# Designing a nanobody against a Desulfovibrionales nucleotidyltransferase domain-containing protein

Target sequence: MDTQEALALARDYVYRVKQILDYDSAYLFGSYAAGHQDQYSDVDIGIIVSETDENYLNLMKNLYRIRRELDVRIEPHLYIQGHDPLDFAEYVVKSGIRL

Starting nanobody, numbered sequentially: DVQLVESGGGLVQAGGSLRLSCAASGFTFSDQLMYWGRQAPGKGREWVSGIYPSGRITAYASSVKGRFTISRDNAKNTLYLQMNNLKPEDTALYYCVKQNSDVLVSNASEDEFFYWGQGTQVTVSS

This is the structural model for those sequences.
């Protein structure tokens, strides 16, 4: 799978996620975004959210359910603004492709 | 029952090394974002390092970057912090910290979102 195919898959994934989570932004990052992917690479998708009325565990369960329904190579990463003390999201924003 | 048990602290001379361990139980360790935090005498708590569930993505406070390495062994439910080139300002109580999963994202305080262990003392002499 090349970067363009990974982008298409990632955009489908975050479209489905948007139906259940009003996230601020989403990014394809990691090896596919950098062009360093191989046949074993995950499709790393970062989802940045600042506020929701959902429980964190329920959010993660739903993200993995949508992953299972679409493509198990997807690895979702949820970042909560205000609870990201070492700014993990900064890496994703700087290195990723906005979806 | 969540438990985070830190060990590996001690007294070391400046320039030395220590390896901290945190044994975790009472939750699915492999699903959790994990951190090390510390508190120096007379100061507030400070975030040191964090590591994603897979172990592939890490973050560091600028004061420790290049000297400290966070890692995890999900098969052993253990978090590690390798501390090299230690300095007197690294003297602190070091805590293993987990992000709580069963928490409302909006309006959660730091104390609701994070669970801190009991800590292990690191003392760096000049």
């Amino acid at each position: 799978m090349d970067t363009q195919e990974a982008l298409a898959l990632a955009r489908d994934y975050v479209y489905r996620v948007k139906q259940i989570l009003d996230y601020d932004s989403a990014y394809l990052f990691g090896s596919y975004a950098a062009g360093h992917q191989d046949q074993y690479s995950d499709v790393d998708i970062g989802i940045i959210v600042s506020e929701t009325d959902e429980n964190y565990l329920n959010l993660m369960k739903n993200l993995y359910r949508i992953r299972r329904e679409l493509d198990v190579r997807i690895e979702p990463h949820l970042y909560i603004q205000g609870h990201d003390p070492l700014d993990f999201a900064e890496y994703v924003v700087k290195s990723g492709i906005r979806l | 029952d969540v438990q985070l048990v830190e060990s590996g602290g001690g007294l070391v001379q400046a320039g030395g090394s220590l390896r901290l361990s945190c044994a975790a139980s009472g939750f699915t360790f492999s699903d959790q974002l994990m951190y090390w935090g510390r508190q120096a005498p007379g100061k507030g708590r400070e975030w040191v390092s964090g590591i994603y569930p897979s172990g592939r993505i890490t973050a560091y406070a600028s004061s420790v970057k290049g000297r400290f390495t966070i890692s995890r062994d999900n098969a052993k439910n253990t978090l590690y912090l390798q501390m090299n080139n230690l300095k007197p300002e690294d003297t602190a109580l070091y805590y293993c910290v987990k992000q709580n999963s069963d928490v409302l994202v909006s309006n959660a305080s730091e104390d609701e979102f994070f669970y801190w262990g009991q800590g292990t003392q690191v003392t760096v002499s000049s």

All structures and changes in binding described here are computed, not measured.

## Mutant 1

With alanine in place of the binder's Tyr52 and threonine in place of Leu104, where does the mutant land relative to the starting design?

Prediction: Below it.

In CDR2, Tyr52 rests against the target's His77 and Tyr79 and hydrogen-bonds to His77 and the Leu78 backbone. In CDR3, Leu104 lies against the target's Asn55. The mutant has no reliable pose. Losing the aromatic ring may be costly, but either mutation could be responsible.

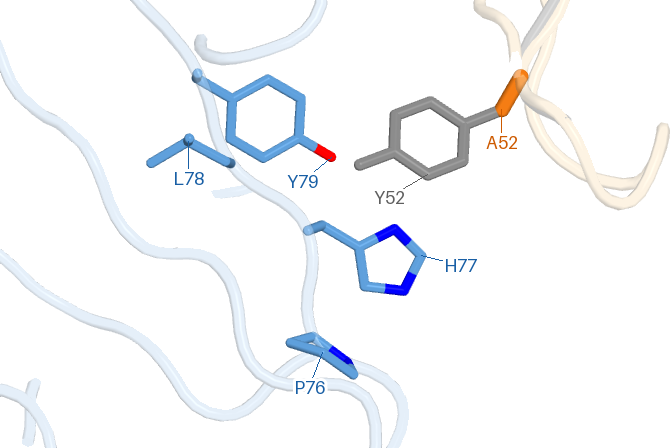
Alanine in place of Tyr52, overlaid on the earlier pose near target His77, Leu78 and Tyr79, with the old side chain gray, the new one orange and target residues blue. In every panel, a dashed line is a polar contact in that particular model; some don't hold up in repeat predictions, and the text doesn't count them.

## Mutant 2

Would skipping proline in place of the binder's Val105 mean missing a better binder?

Prediction: No, binding declines.

This CDR3 valine nestles among the target's Thr52, Tyr56 and Ile80, and its backbone hydrogen-bonds to that of Glu54. With proline, placement on the target becomes uncertain. Proline lacks an amide hydrogen and restricts the backbone, which could disrupt that pairing.

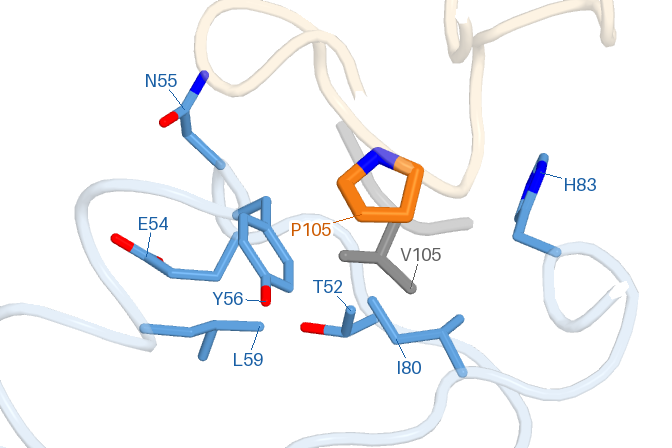
Proline in place of Val105, near target Thr52, Glu54, Tyr56 and Ile80.

## Mutant 3

Would you keep or drop a mutant with proline in place of the binder's Val105 and serine in place of Ala108?

Prediction: Drop it; binding suffers.

Ala108, also in CDR3, hydrogen-bonds through its backbone to the target's His83. No dependable pose emerges. Proline alone already lowers predicted binding, so all we learn about serine is that it does not rescue it.

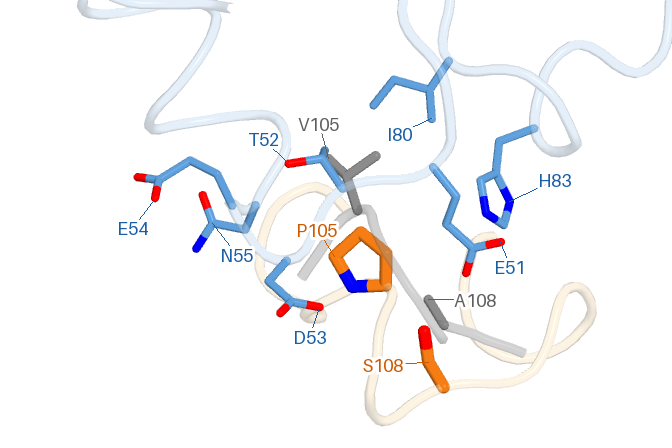
Proline in place of Val105 and serine in place of Ala108, near target Thr52, Glu54 and His83.

## Mutant 4

Does a binder with aspartate in place of Gln99 and isoleucine in place of Val105 outperform the starting design?

Prediction: No, it underperforms.

Gln99, in CDR3, touches and hydrogen-bonds to the target's Tyr56. The mutant's contacts cannot be read with confidence. A short, charged aspartate may suit that ring poorly, or isoleucine may crowd the valine's site.

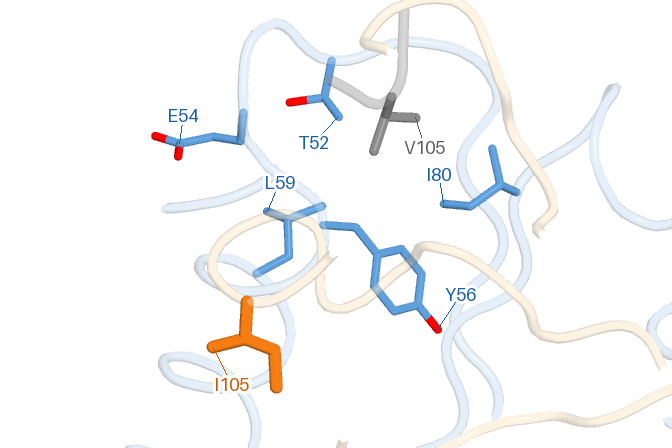
Isoleucine in place of Val105, overlaid on the earlier pose near target Thr52, Tyr56 and Ile80.

## Mutant 5

Is isoleucine in place of Gln99 likely to make the binder stickier toward the target?

Prediction: Yes, likely stickier.

Isoleucine stays against the target's Tyr56 but gives up glutamine's hydrogen bond. The binder's Ser106 also loses its backbone pairing with the target's Thr52. The gain despite these losses suggests that nonpolar contact with the Tyr56 ring matters more than a polar partner. This mutant becomes the best design so far.

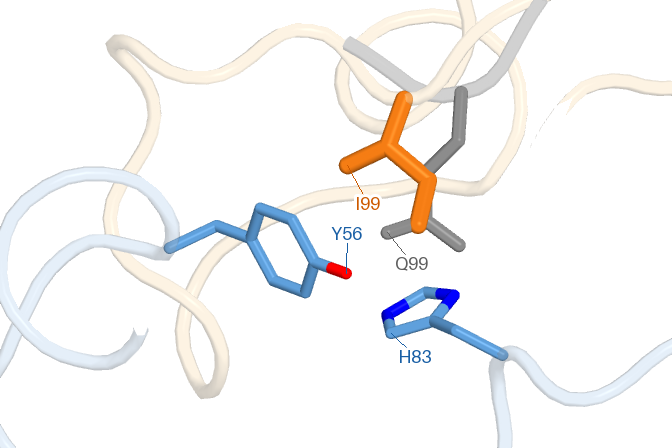
Isoleucine in place of Gln99, near target Tyr56 and His83.

## Mutant 6

Is a binder with tyrosine in place of Leu33 and proline in place of Val105 stronger, weaker or unchanged?

Prediction: Much weaker.

Leu33, in CDR1, makes a hydrophobic contact with the target's Phe88. The mutant cannot be placed reliably. Tyrosine might be too bulky there, but proline at 105 is already a liability, so tyrosine's share is unknown.

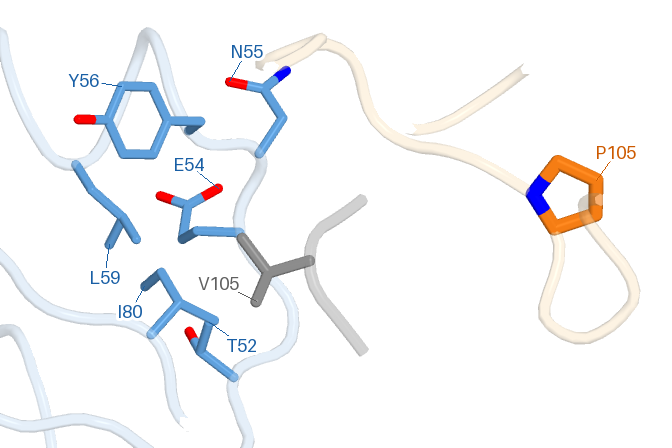
Proline in place of Val105, overlaid on the earlier pose near target Thr52, Glu54, Tyr56 and Ile80.

## Mutant 7

With leucine in place of the binder's Val103 and arginine in place of Phe113, where does the mutant land relative to the best design so far?

Prediction: Far below it.

Both positions are in CDR3. Val103 only grazes the target's Asn55 and Tyr56, while Phe113 leans on Ile80 and His83. The new pose is uncertain. Putting a charge against the target's nonpolar Ile80 is a plausible cause, though leucine may contribute.

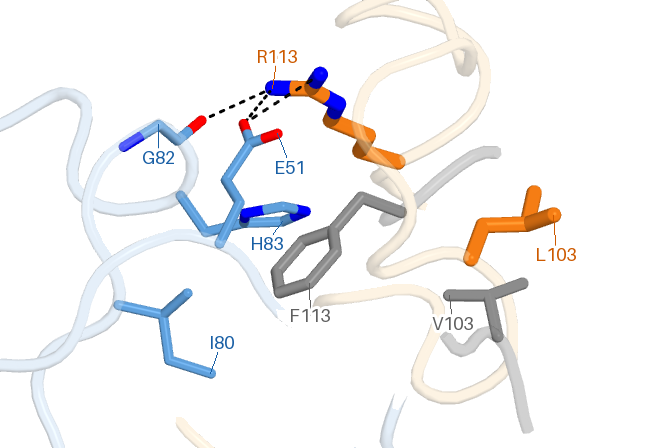
Arginine in place of Phe113 and leucine in place of Val103, with target Ile80, Gly82 and His83.

## Mutant 8

I'm tempted to drop the mutant with asparagine in place of the binder's Tyr52 and glutamate in place of Asp102. Would I miss a better binder?

Prediction: No, drop it; binding declines sharply.

Asp102, in CDR3, merely brushes the target's Asn55 and Leu57, whereas Tyr52 covers His77 and Tyr79 and bonds to the Leu78 backbone. No trustworthy pose results. Asparagine can hydrogen-bond but probably lacks tyrosine's reach and surface; glutamate's effect cannot be separated out.

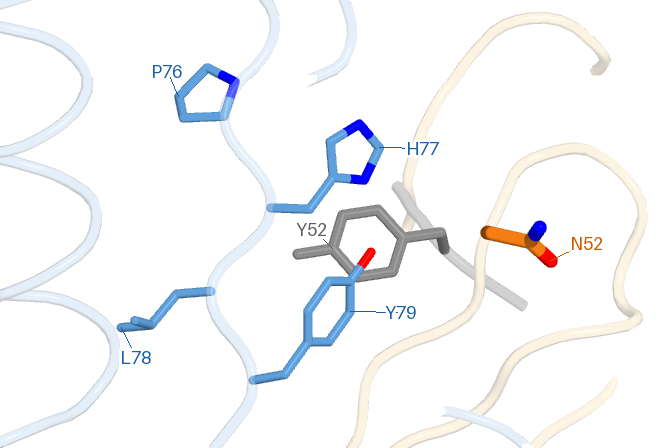
Asparagine in place of Tyr52, near target His77, Leu78 and Tyr79.

## Mutant 9

Would you keep or drop histidine in place of the binder's Tyr52 together with methionine in place of Ser109?

Prediction: Drop it; binding suffers badly.

Ser109, in CDR3, hardly reaches the target's His83, and the mutant finds no clear pose. Histidine keeps a ring, but a smaller, more polar one. Every replacement of Tyr52 has lowered predicted binding, which suggests tyrosine fits specifically, although each came with another mutation.

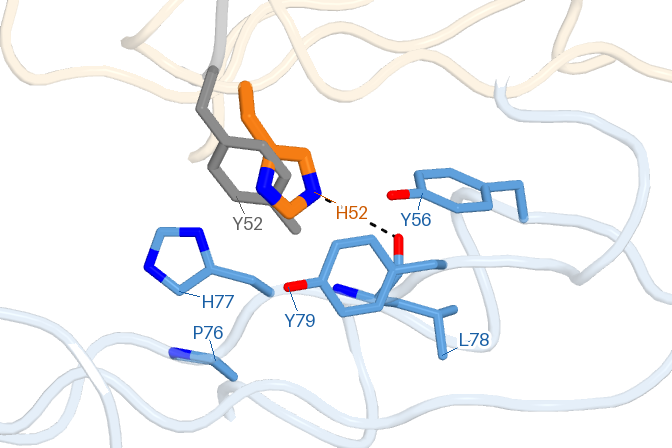
Histidine in place of Tyr52, near target His77, Leu78 and Tyr79.

## Mutant 10

Does a binder with arginine in place of Tyr35 and tyrosine in place of Phe113 outperform the best design so far?

Prediction: No, it underperforms by a wide margin.

Tyr35, in CDR1, lies on a hydrophobic patch formed by the target's Pro85, Leu86 and Phe88. The mutant's position is unresolved. That patch offers arginine no countercharge, a likely penalty, but the added hydroxyl at binder position 113 could also matter.

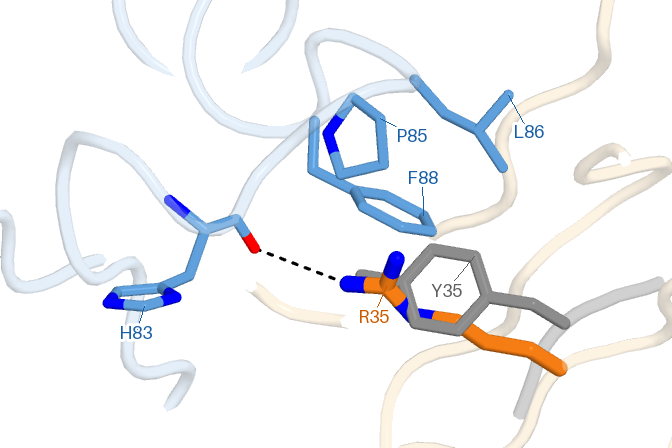
Arginine in place of Tyr35, near target Pro85, Leu86 and Phe88.

## Mutant 11

Are arginine in place of Ser106 and glutamate in place of Asp111 likely to make the binder stickier?

Prediction: Yes, likely stickier.

In CDR3, Ser106 hydrogen-bonds to the backbone of the target's Thr52. Arginine pairs backbone to backbone with Thr52, forms salt bridges with the target's Glu51 and Asp53, and lies against Asp53. Binder position 111 makes no lasting contact before or after. Elsewhere, binder Tyr52 picks up target Phe29, and binder Tyr35 loses target Leu86.

Charge pairing is the likeliest explanation, though the mutations are not tested separately. Both carry forward into the best design so far.

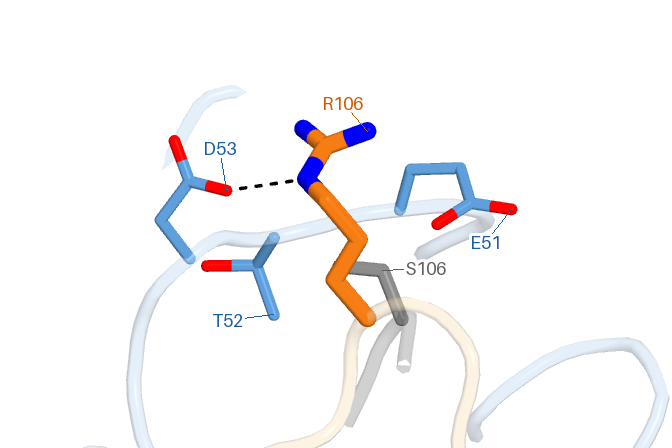
Arginine in place of Ser106, near target Glu51, Thr52 and Asp53.

## Mutant 12

Sort tyrosine in place of the binder's Val105 into a bin: stronger binder, weaker binder or no change.

Prediction: Much weaker binder.

Tyrosine loses valine's fit against the target's Tyr56 and Ile80 and its backbone bond to Glu54, only skimming Thr52 and His83. The binder's Val103, Arg106 and Ala108 lose backbone hydrogen bonds too, although its Tyr35 regains target Leu86. The large ring appears to pry CDR3 away.

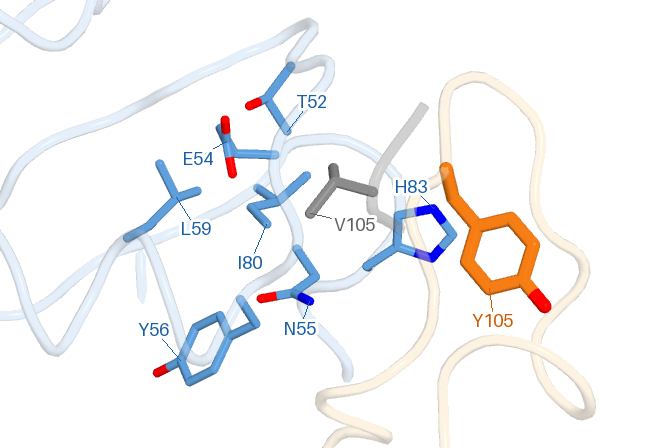
Tyrosine in place of Val105, near target Thr52, Tyr56, Ile80 and His83.

## Mutant 13

With valine in place of the binder's Ser101, where does the mutant land relative to the best design so far?

Prediction: Above it.

This CDR3 serine touches the target's Leu57 and hydrogen-bonds to it backbone to backbone. Valine keeps those interactions and extends both kinds to the target's Tyr56. Its branched, nonpolar side chain probably suits these hydrophobic neighbours and favors an extended backbone.

Elsewhere, binder Tyr35 recovers target Leu86, and binder Ile57 leaves target Tyr91. Binder Tyr52 trades its Phe29 contact and Tyr79 hydrogen bond for a bond to the target's Leu78 backbone. Valine joins the best design so far.

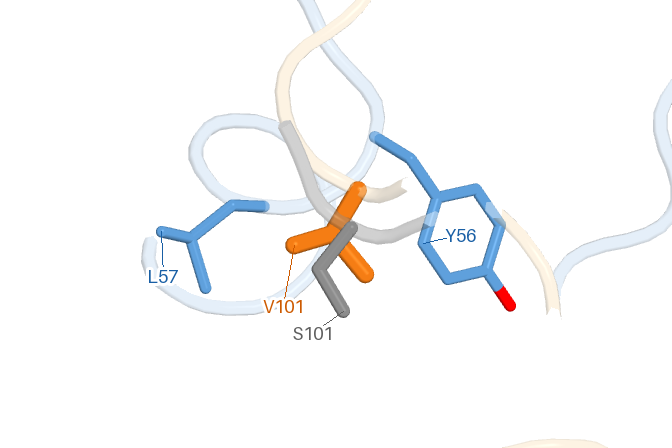
Valine in place of Ser101, near target Tyr56 and Leu57.

## Mutant 14

Would skipping proline in place of the binder's Leu104, paired with threonine in place of Ser109, mean missing a better binder?

Prediction: No, binding declines steeply.

Leu104 now rests on the target's Glu54, whereas proline only brushes Asp53, Glu54 and Asn55. Threonine, like serine, scarcely meets the target's His83. Added contacts from binder Arg106 to target Asp53 and binder Phe113 to target Ile80 do not compensate. Proline may strain the loop, though its effect is not isolated.

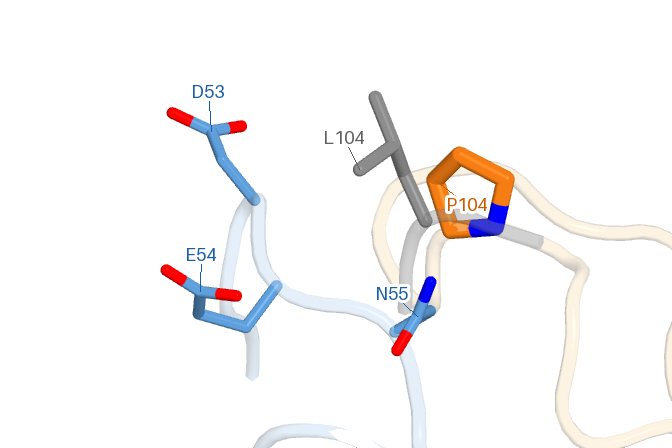
Proline in place of Leu104, near target Asp53, Glu54 and Asn55.

## Mutant 15

Would you keep or drop tyrosine in place of the binder's Phe114?

Prediction: Drop it; binding suffers greatly.

This CDR3 ring stays against the target's Pro85 and gains a hydrogen bond to the His83 backbone, while binder Ile57 gains contact with target His77. The contacts do not explain the decline. Burying a hydroxyl may cost more than the new bond repays.

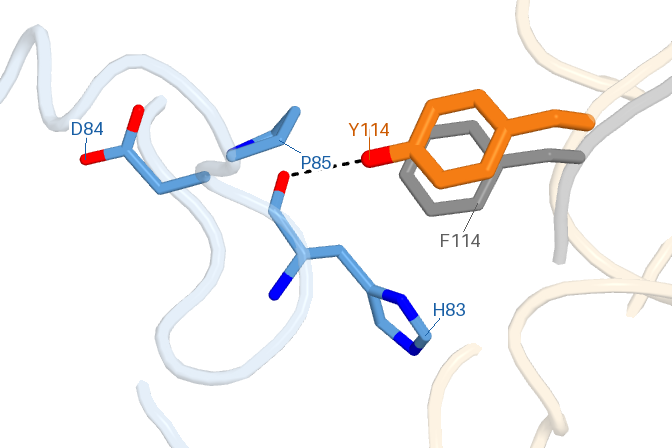
Tyrosine in place of Phe114, near target His83, Asp84 and Pro85.

## Mutant 16

Does a binder with serine in place of Asp102 outperform the best design so far?

Prediction: No, it underperforms.

Aspartate lightly touches the target's Asn55 and Leu57, serine only Asn55, and binder Phe113 gains contact with target Ile80. These small shifts leave the result unexplained; aspartate may help shape the loop.

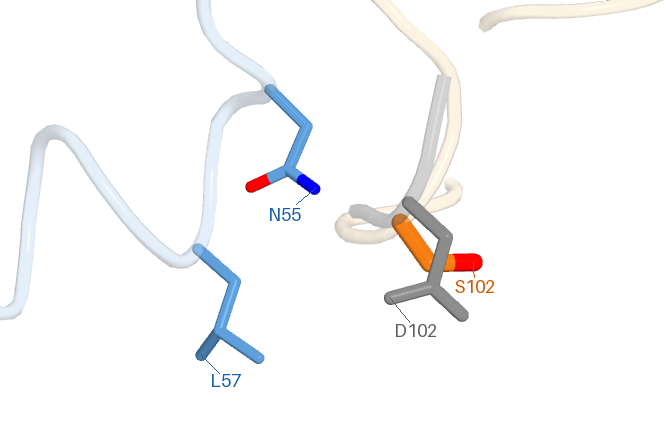
Serine in place of Asp102, near target Asn55 and Leu57.

## Mutant 17

Is tyrosine in place of Ile57 likely to make the binder stickier?

Prediction: No, likely far less sticky.

Ile57, in CDR2, sits against the target's Phe29 and Phe88. With tyrosine, no convincing pose remains. Aromatic neighbours might seem to welcome another ring, but the space probably suits a compact aliphatic side chain.

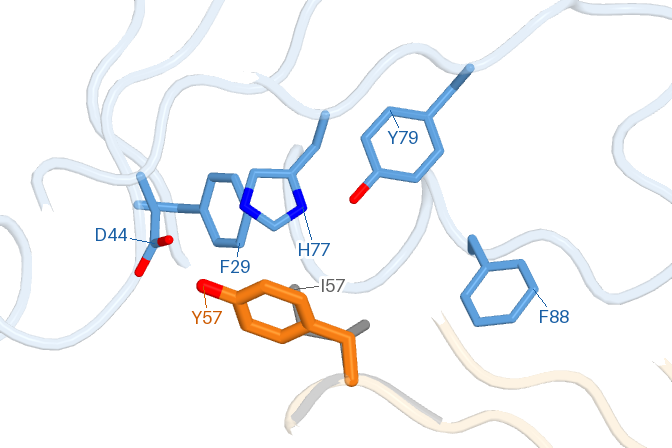
Tyrosine in place of Ile57, overlaid on the earlier pose near target Phe29, His77 and Phe88.

## Mutant 18

Does lysine in place of Arg106 give a stronger binder, a weaker binder or no change?

Prediction: A much weaker binder.

Arg106 lies along the target's Glu51, forms salt bridges with Glu51 and Asp53, and pairs with the Thr52 backbone. Lysine keeps the charge, yet the pose becomes unreliable. Arginine's broad guanidinium group may span the acids in a way lysine cannot.

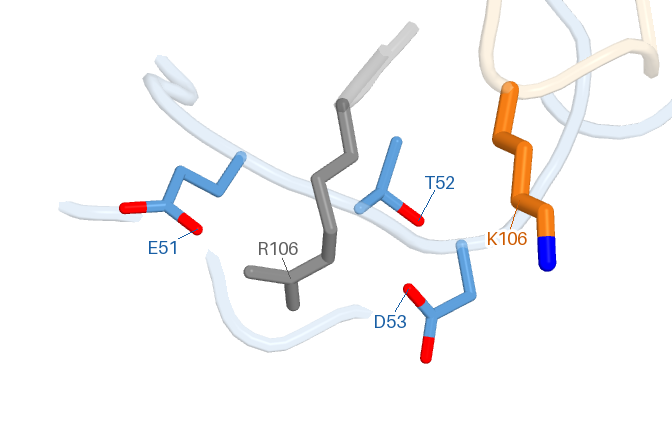
Lysine in place of Arg106, overlaid on the earlier pose near target Glu51, Thr52 and Asp53.

## What this target wants from a binder

The best design overall is mutant 13, which carries Ile99, Val101, Arg106 and Glu111. It is predicted to bind far better than the start, with a confidently modelled interface.

Final sequence: DVQLVESGGGLVQAGGSLRLSCAASGFTFSDQLMYWGRQAPGKGREWVSGIYPSGRITAYASSVKGRFTISRDNAKNTLYLQMNNLKPEDTALYYCVKINVDVLVRNASEEEFFYWGQGTQVTVSS

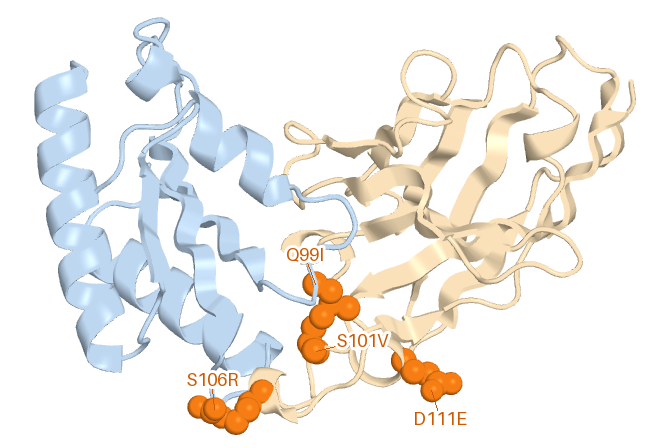
The final complex, with the target pale blue, the binder pale orange and side chains that differ from the start as orange spheres.

The predictions favor a CDR3 that runs along the target's Glu51 to Leu57 stretch, pairing backbone to backbone. It does best with branched, nonpolar Ile99 and Val101 against target Tyr56, compact Val105 against target Thr52 and Ile80, and Arg106 facing target Glu51 and Asp53.

The target's Pro85, Leu86 and Phe88 form a hydrophobic patch covered by the binder's Leu33, Tyr35, Trp47, Ile57, Ala59 and Phe114. Binder Tyr52 and Phe113 supply rings against target His77 and His83, respectively. Binder Arg56 forms salt bridges with target Asp42 and Asp44, though it is never varied.

In the binder, the predictions argue against proline at 105, tyrosine at 57, 105 or 114, lysine at 106 and serine at 102. Less certainly, since the evidence comes from paired mutations, they discourage replacing Tyr52 or Leu104 and putting charges at 35, 99 or 113.